Interviewer: What surface of the target does this binder cover?

Designer: A largely hydrophobic patch of loops, together with the amino terminus, on a DUF1036 domain-containing protein from the Terrabacteria group. The 68-residue minibinder lays two helices across it. Every structure and binding outcome here is computed, not measured.

Interviewer: The target sequence is: MGLHFRNRTNVGLQIVYAYSAPNCEGSNKWSKKGWYKVAPGNTVQVWSGWANGRKFFYYAEDTSGLGRTWSGEFVTPIPSRAFEWCWDTGSTDSRNLGLKKLQVPNQFPPILDYTINLQ

The starting binder is: MSEKQRQILRQLRRYLLNFLRSAARSNARARANANGLVEGATPEEFREELEEFFRQMREWEKRKMREL

Folding the sequences together gives this model.
């Protein structure tokens, strides 16, 4: 059950995602977490709970940071190290990265495992 | 109970078993973790998932029974 990312490229990728976190500080009740590394052809699970009908955000790039990116309009500071922060949290050494919004379809039978193909 | 009703109930049983299997394999939250440690859902997190599944299942069942 949950949200998965599949690397359909020939390079290593690293991923940040965000999920609804009602207990987070600030006005944005989202938590952001990374970095999930995924080798070519592999799949990583980032969320293990109910995914059907839920909203997430994500950002992905090749592991060098110099190659292709998957980005969107929702900007937040992201550190280069492993982290799990509330959306409004940042540091002086963070990059401002744009996350892409993701809406999982709401249906029955529910989508138990939702996979984003990065290609 | 008609054969069509029995087929609907068997399909619901399959969906429920699928959900329970998926929930049992799942972590409450996946994390970047080099050792692959699996975290289980809390009873509260699992209860919310189970309640949402049954809410949607009841709506699906009502729709299917009306189609008979």
């Amino acid at each position: 059950m949950g949200l998965h990312f599949r690397n359909r490229t020939n390079v290593g990728l690293q991923i940040v995602y965000a999920y609804s976190a009602p207990n987070c500080e600030g006005s944005n009740k989202w938590s952001k977490k990374g970095w999930y590394k995924v080798a070519p052809g592999n799949t990583v699970q980032v969320w293990s709970g109910w995914a059907n009908g839920r909203k997430f955000f994500y950002y992905a790039e090749d592991t060098s940071g110099l190659g292709r990116t998957w980005s969107g309009e929702f900007v937040t500071p992201i550190p280069s190290r492993a982290f799990e922060w509330c959306w409004d949290t940042g540091s002086t050494d963070s990059r401002n990265l744009g996350l892409k919004k993701l809406q999982v379809p709401n249906q029955f039978p529910p989508i138990l495992d939702y996979t984003i193909n990065l290609q | 109970m008609s054969e069509k009703q029995r087929q609907i109930l068997r399909q619901l049983r399959r969906y429920l078993l699928n959900f329970l299997r998926s929930a049992a394999r799942s972590n409450a939250r996946a994390r970047a973790n080099a050792n692959g440690l699996v975290e289980g859902a809390t009873p509260e997190e699992f209860r919310e998932e189970l309640e949402e599944f049954f809410r949607q299942m009841r709506e699906w069942e009502k729709r299917k029974m009306r189609e008979l």

How do they meet?

Designer: On the binder's first helix, Tyr15 rests against target Phe108 and Pro109, while Phe19, Ser22 and Ser26 gather around target Met1. The second helix covers target Trp50 and Phe108. Each variant is compared with the baseline, the best design so far.

Interviewer: What happens when the binder has tryptophan in place of Tyr15 and aspartate in place of both Arg29 and Arg31?

Designer: It is predicted to bind far more weakly, with no reliable pose. Tyr15 normally meets target Phe108 and Pro109, whereas the arginines hardly engage the target. Either the larger ring or the charge reversals could be responsible.

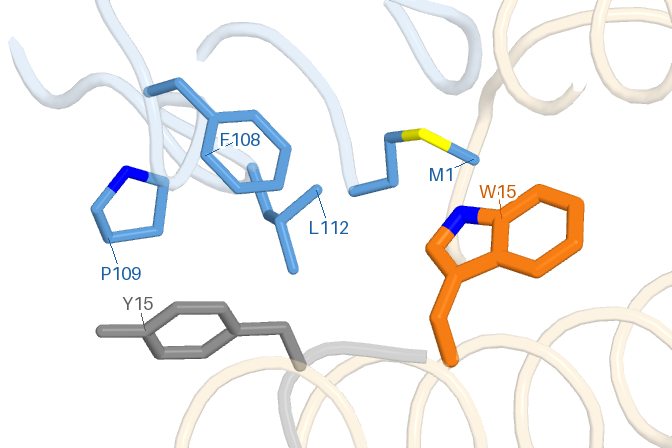
Tryptophan in place of Tyr15, overlaid on the earlier pose near target Phe108 and Pro109, with the old side chain gray, the new orange and target residues blue. Only one of the repeated predictions is pictured each time, with dashes for its possible hydrogen bonds; some don't hold up in repeat predictions, and the text doesn't count them.

Interviewer: And tyrosine in place of Ser22, leucine in place of Arg29 and valine in place of Ala30?

Designer: This variant is also predicted to bind much more weakly, and its placement is uncertain. Ser22 hydrogen-bonds to the backbone of target Met1 and nestles against target Leu112. Tyrosine may not fit there, although the other changes could contribute.

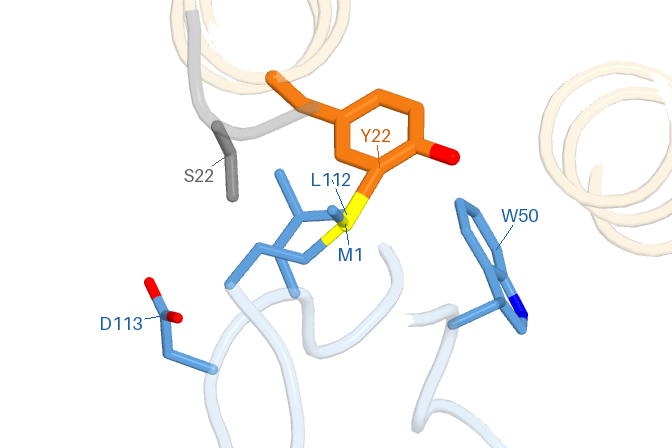
Tyrosine in place of Ser22, near target Met1 and Leu112.

Interviewer: What about isoleucine in place of Phe53, methionine in place of Gln56 and arginine in place of Met57?

Designer: Predicted binding is far weaker, without a dependable pose. All three original residues touch target Phe108, and Phe53 also reaches target Trp50 and Pro110. Removing a ring while adding a charge plausibly disrupts this hydrophobic cluster.

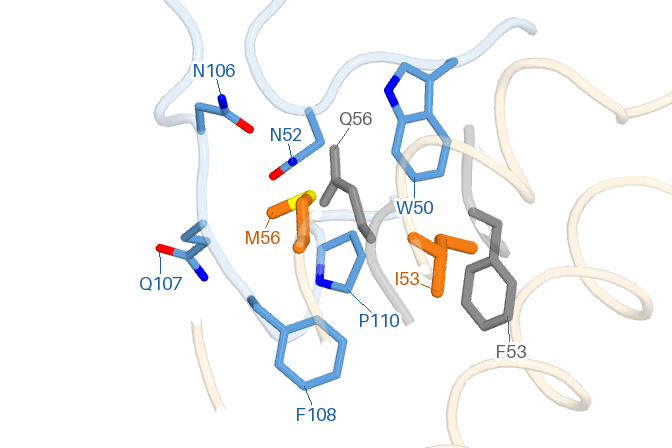
Methionine in place of Gln56 and isoleucine in place of Phe53, near target Trp50 and Phe108.

Interviewer: How does phenylalanine in place of Ser22 fare alone?

Designer: It is predicted to bind far more weakly, and no convincing complex emerges. Phenylalanine cannot make serine's side-chain hydrogen bond to target Met1, and its ring probably crowds the space beside target Leu112.

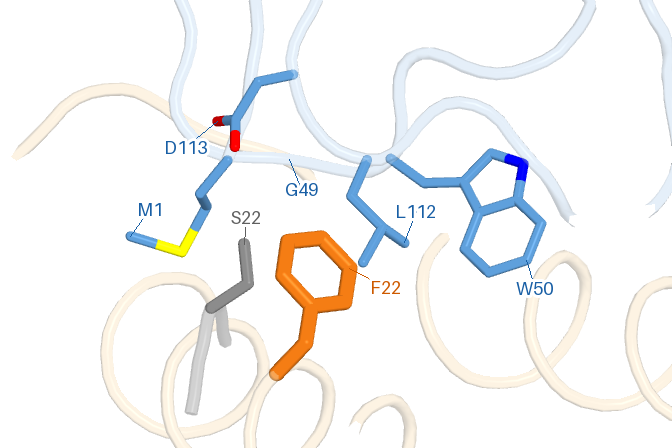
Phenylalanine in place of Ser22, beside target Met1 and Leu112.

Interviewer: And valine in place of Ala41?

Designer: That variant is predicted to bind much more tightly and becomes the baseline. Ala41, in the binder's loop, has no lasting target contact, and valine only grazes target Trp47, Ser48 and Gly49. Elsewhere, Ser22 gains a backbone hydrogen bond with target Met1, Ala23 touches that methionine, and Ser26 bonds to target Gln45, though some packing is lost. Valine's own contacts hardly explain the gain, so it may help seat the binder as a whole.

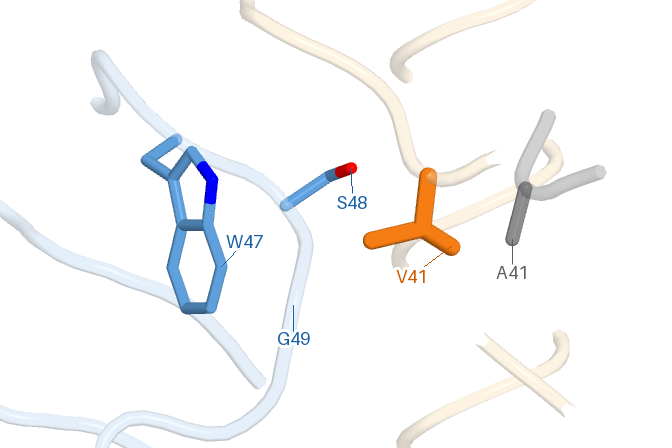
Valine in place of Ala41, near target Trp47, Ser48 and Gly49, with the old binder overlaid on the new pose.

Interviewer: What of leucine in place of Phe19, proline in place of Val38 and leucine in place of Glu52?

Designer: Much weaker binding is predicted, with the pose unresolved. In the baseline, Phe19 touches target Met1, Trp50 and Leu112, Val38 lies against target Gln45, Trp47 and Ser48, and Glu52 meets target Trp50. Lost aromatic packing or a constrained loop could each matter.

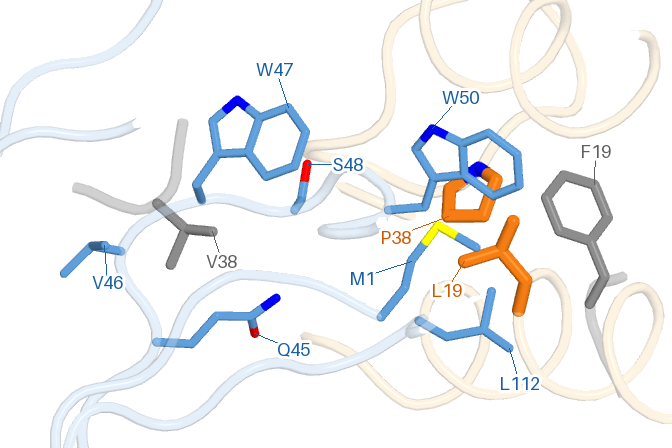
Proline in place of Val38 and leucine in place of Phe19, overlaid on the earlier pose near target Met1, Gln45 and Trp50.

Interviewer: And phenylalanine in place of Tyr15, valine in place of Ala23 and leucine in place of Phe53?

Designer: The variant is predicted to bind far more weakly and cannot be placed reliably. Tyr15 and Phe53 both contact target Phe108, while Ala23 touches target Met1. The replacements are all hydrophobic, which suggests that shape matters too.

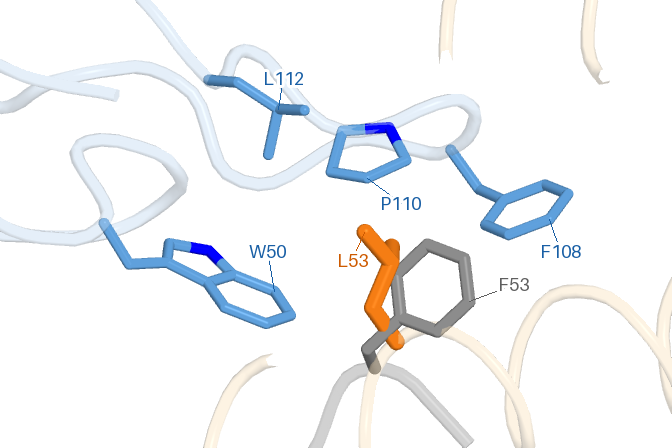
Leucine in place of Phe53, near target Trp50, Phe108 and Pro110.

Interviewer: What does phenylalanine in place of Leu37 do?

Designer: Predicted binding is about the same, so leucine stays. The ring adds packing against target Lys33 and Tyr36, but either residue makes the backbone hydrogen bonds to them, which may matter more.

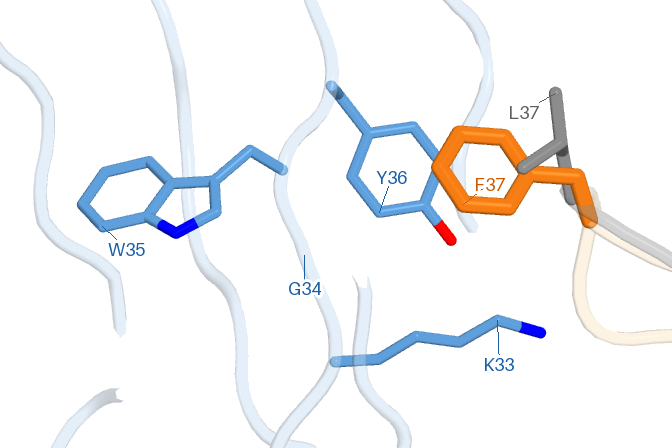
Phenylalanine in place of Leu37, beside target Lys33 and Tyr36.

Interviewer: And tryptophan in place of Leu12?

Designer: It is predicted to bind more weakly. Leu12, on the first helix, leans on target Phe108, while tryptophan keeps no consistent target contact. The larger side chain apparently cannot settle into the same spot.

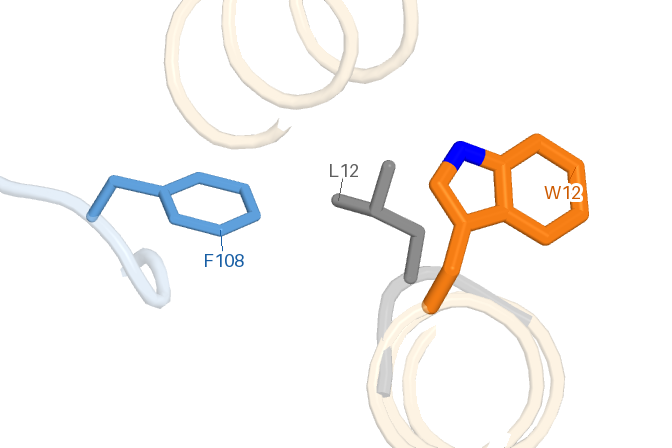
Tryptophan in place of Leu12, with target Phe108.

Interviewer: How about serine in place of Asn27, leucine in place of Gly40 and isoleucine in place of Phe53?

Designer: The prediction is far weaker binding, with no trustworthy pose. Asn27 lacks a regular target partner and Gly40 only brushes target Ser48. Suspicion therefore falls on losing the Phe53 ring against target Trp50 and Phe108, though leucine could also distort the loop.

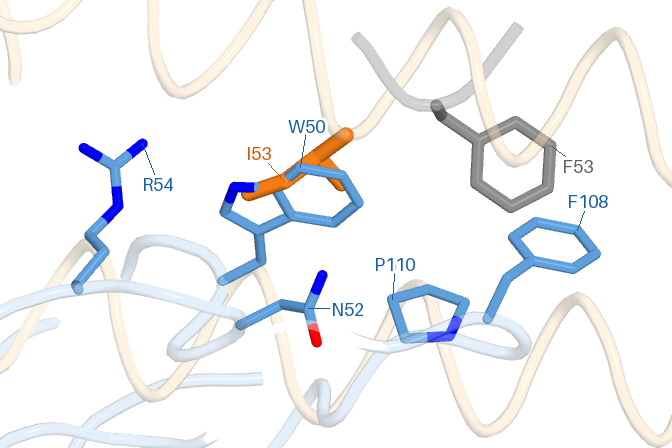
Isoleucine in place of Phe53, overlaid on the earlier pose near target Trp50 and Phe108.

Interviewer: And glutamate in place of Tyr15, aspartate in place of Ser22 and valine in place of Gln56?

Designer: This one is predicted to bind much more weakly, its position again uncertain. It puts negative charges where the binder meets target Phe108 and Met1, and removes the glutamine that hydrogen-bonds to target Asn52 and Asn106. Burying those charges is probably costly.

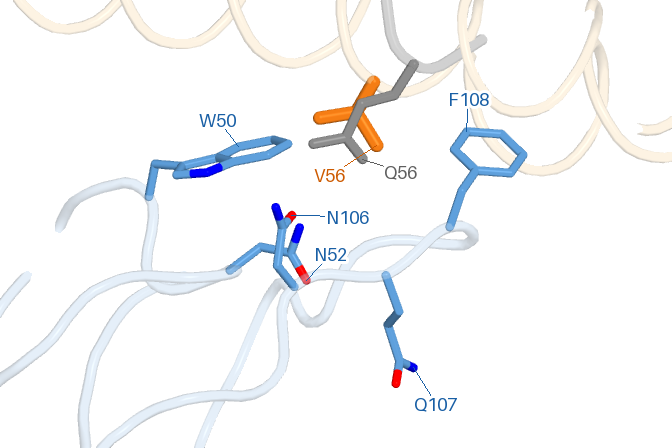
Valine in place of Gln56, near target Asn52, Asn106 and Phe108.

Interviewer: What about alanine in place of Ser22, lysine in place of Glu39 and leucine in place of Gln56?

Designer: The variant is predicted to bind more tightly, and all three changes carry forward. Ala22 gives up the hydrogen bonds to target Met1 and only skims it. Leu56 loses the bonds to the target asparagines but still touches target Phe108. In the loop, Lys39 forfeits a salt bridge to target Lys33 and a hydrogen bond to target Tyr19, but removes a like charge near target Glu84. Reduced repulsion or a more hydrophobic position 56 may outweigh the losses.

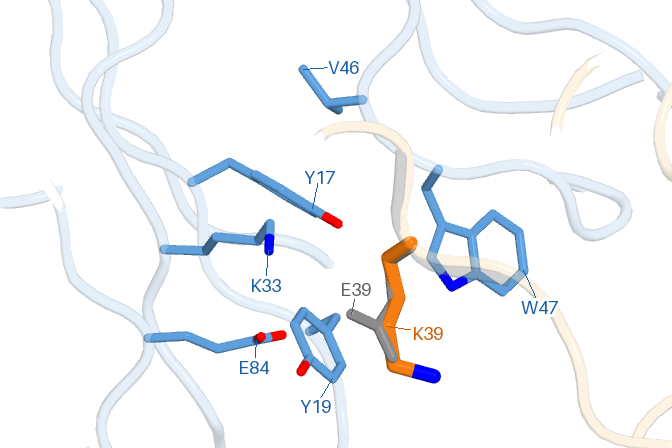
Lysine in place of Glu39, near target Tyr19, Lys33 and Glu84.

Interviewer: And glutamate in place of Lys39, proline in place of Gly40 and methionine in place of Leu56?

Designer: Tighter binding is predicted, making this the baseline. Met56 reaches target Trp50 as well as Phe108. Pro40, like glycine, just grazes target Ser48, but may stiffen the loop. Ala22 gains a backbone hydrogen bond with target Met1. Glu39 returns close to target Glu84 and lacks lysine's packing on target Tyr19 and Trp47, so the gain may come despite it. No change is isolated here.

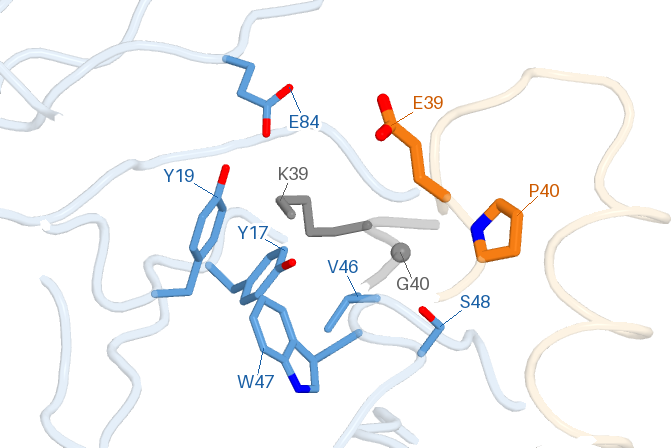
Glutamate in place of Lys39 and proline in place of Gly40, near target Trp47, Ser48 and Glu84.

Interviewer: What happens with glutamate in place of Ser26?

Designer: It is predicted to bind more weakly. Serine hydrogen-bonds to target Gln45 and to the backbones of target Met1 and Ser48. Glutamate keeps only the Gln45 bond, suggesting that a short hydroxyl suits this spot better.

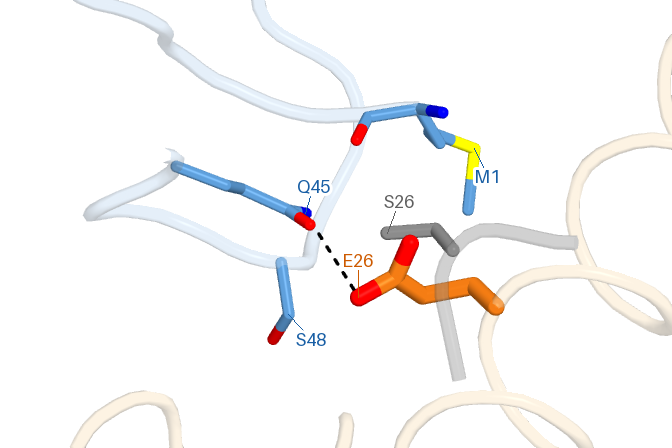
Glutamate in place of Ser26, among target Met1, Gln45 and Ser48.

Interviewer: And alanine in place of Ser26, asparagine in place of Leu37 and glutamine in place of Glu59?

Designer: Weaker binding is predicted here too. Ala26 still touches target Met1 but loses serine's hydrogen bonds. Asn37 keeps its backbone bonds but no longer packs against target Tyr36. Either loss could matter, while position 59 stays clear of the target.

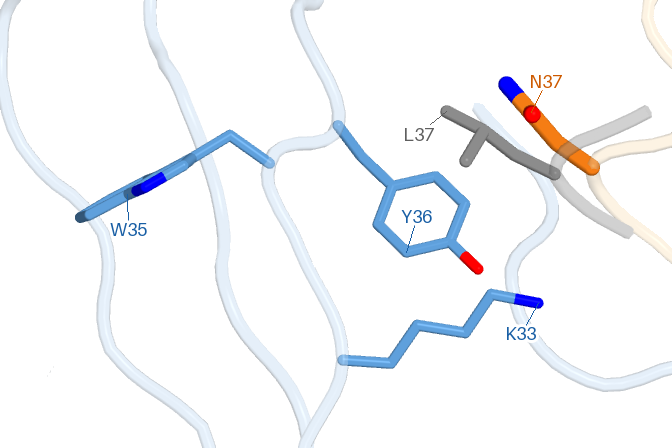
Asparagine in place of Leu37, beside target Lys33 and Tyr36.

Interviewer: How about leucine in place of Ser26?

Designer: That variant is predicted to bind far more weakly, with no credible pose. Leucine lacks the hydroxyl that bonds to target Met1, Gln45 and Ser48, and its branched bulk probably crowds them.

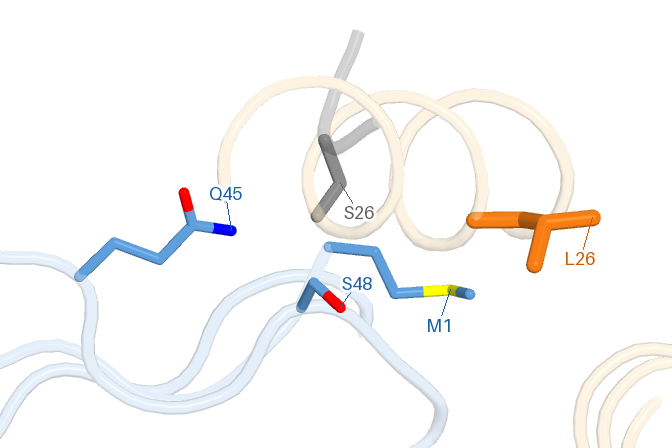
Leucine in place of Ser26, overlaid on the earlier pose near target Met1, Gln45 and Ser48.

Interviewer: Which design is best overall?

Designer: The one with alanine in place of Ser22, proline in place of Gly40, valine in place of Ala41 and methionine in place of Gln56. It is predicted to bind far more tightly than the start, with a confidently modeled interface.

Its sequence is: MSEKQRQILRQLRRYLLNFLRAAARSNARARANANGLVEPVTPEEFREELEEFFRMMREWEKRKMREL

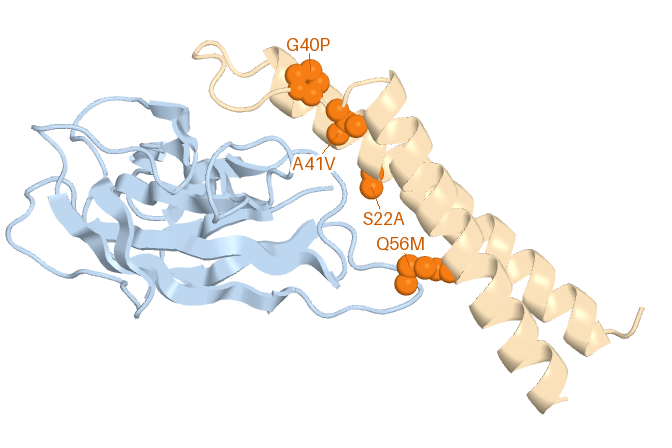
The whole final complex, with the target pale blue, the binder pale orange and side chains that differ from the start as orange spheres.

Interviewer: So what does this target want from a binder?

Designer: The predictions favor hydrophobic cover for target Phe108, supplied by binder Leu12, Tyr15, Phe53, Met56, Met57 and Trp60, with Phe19, Phe53 and Met56 against target Trp50. Beside target Met1, they favor small residues: alanine or serine at binder position 22, and a hydrogen-bonding serine at 26. In the binder's loop they favor valine at 41, and accept proline at 40 and leucine or phenylalanine at 37.

They argue against bulk at binder positions 22 and 26 and tryptophan at 12. They also discourage replacing binder Tyr15, Phe19 or Phe53, or adding charge to the hydrophobic face, although that evidence comes only from combined changes.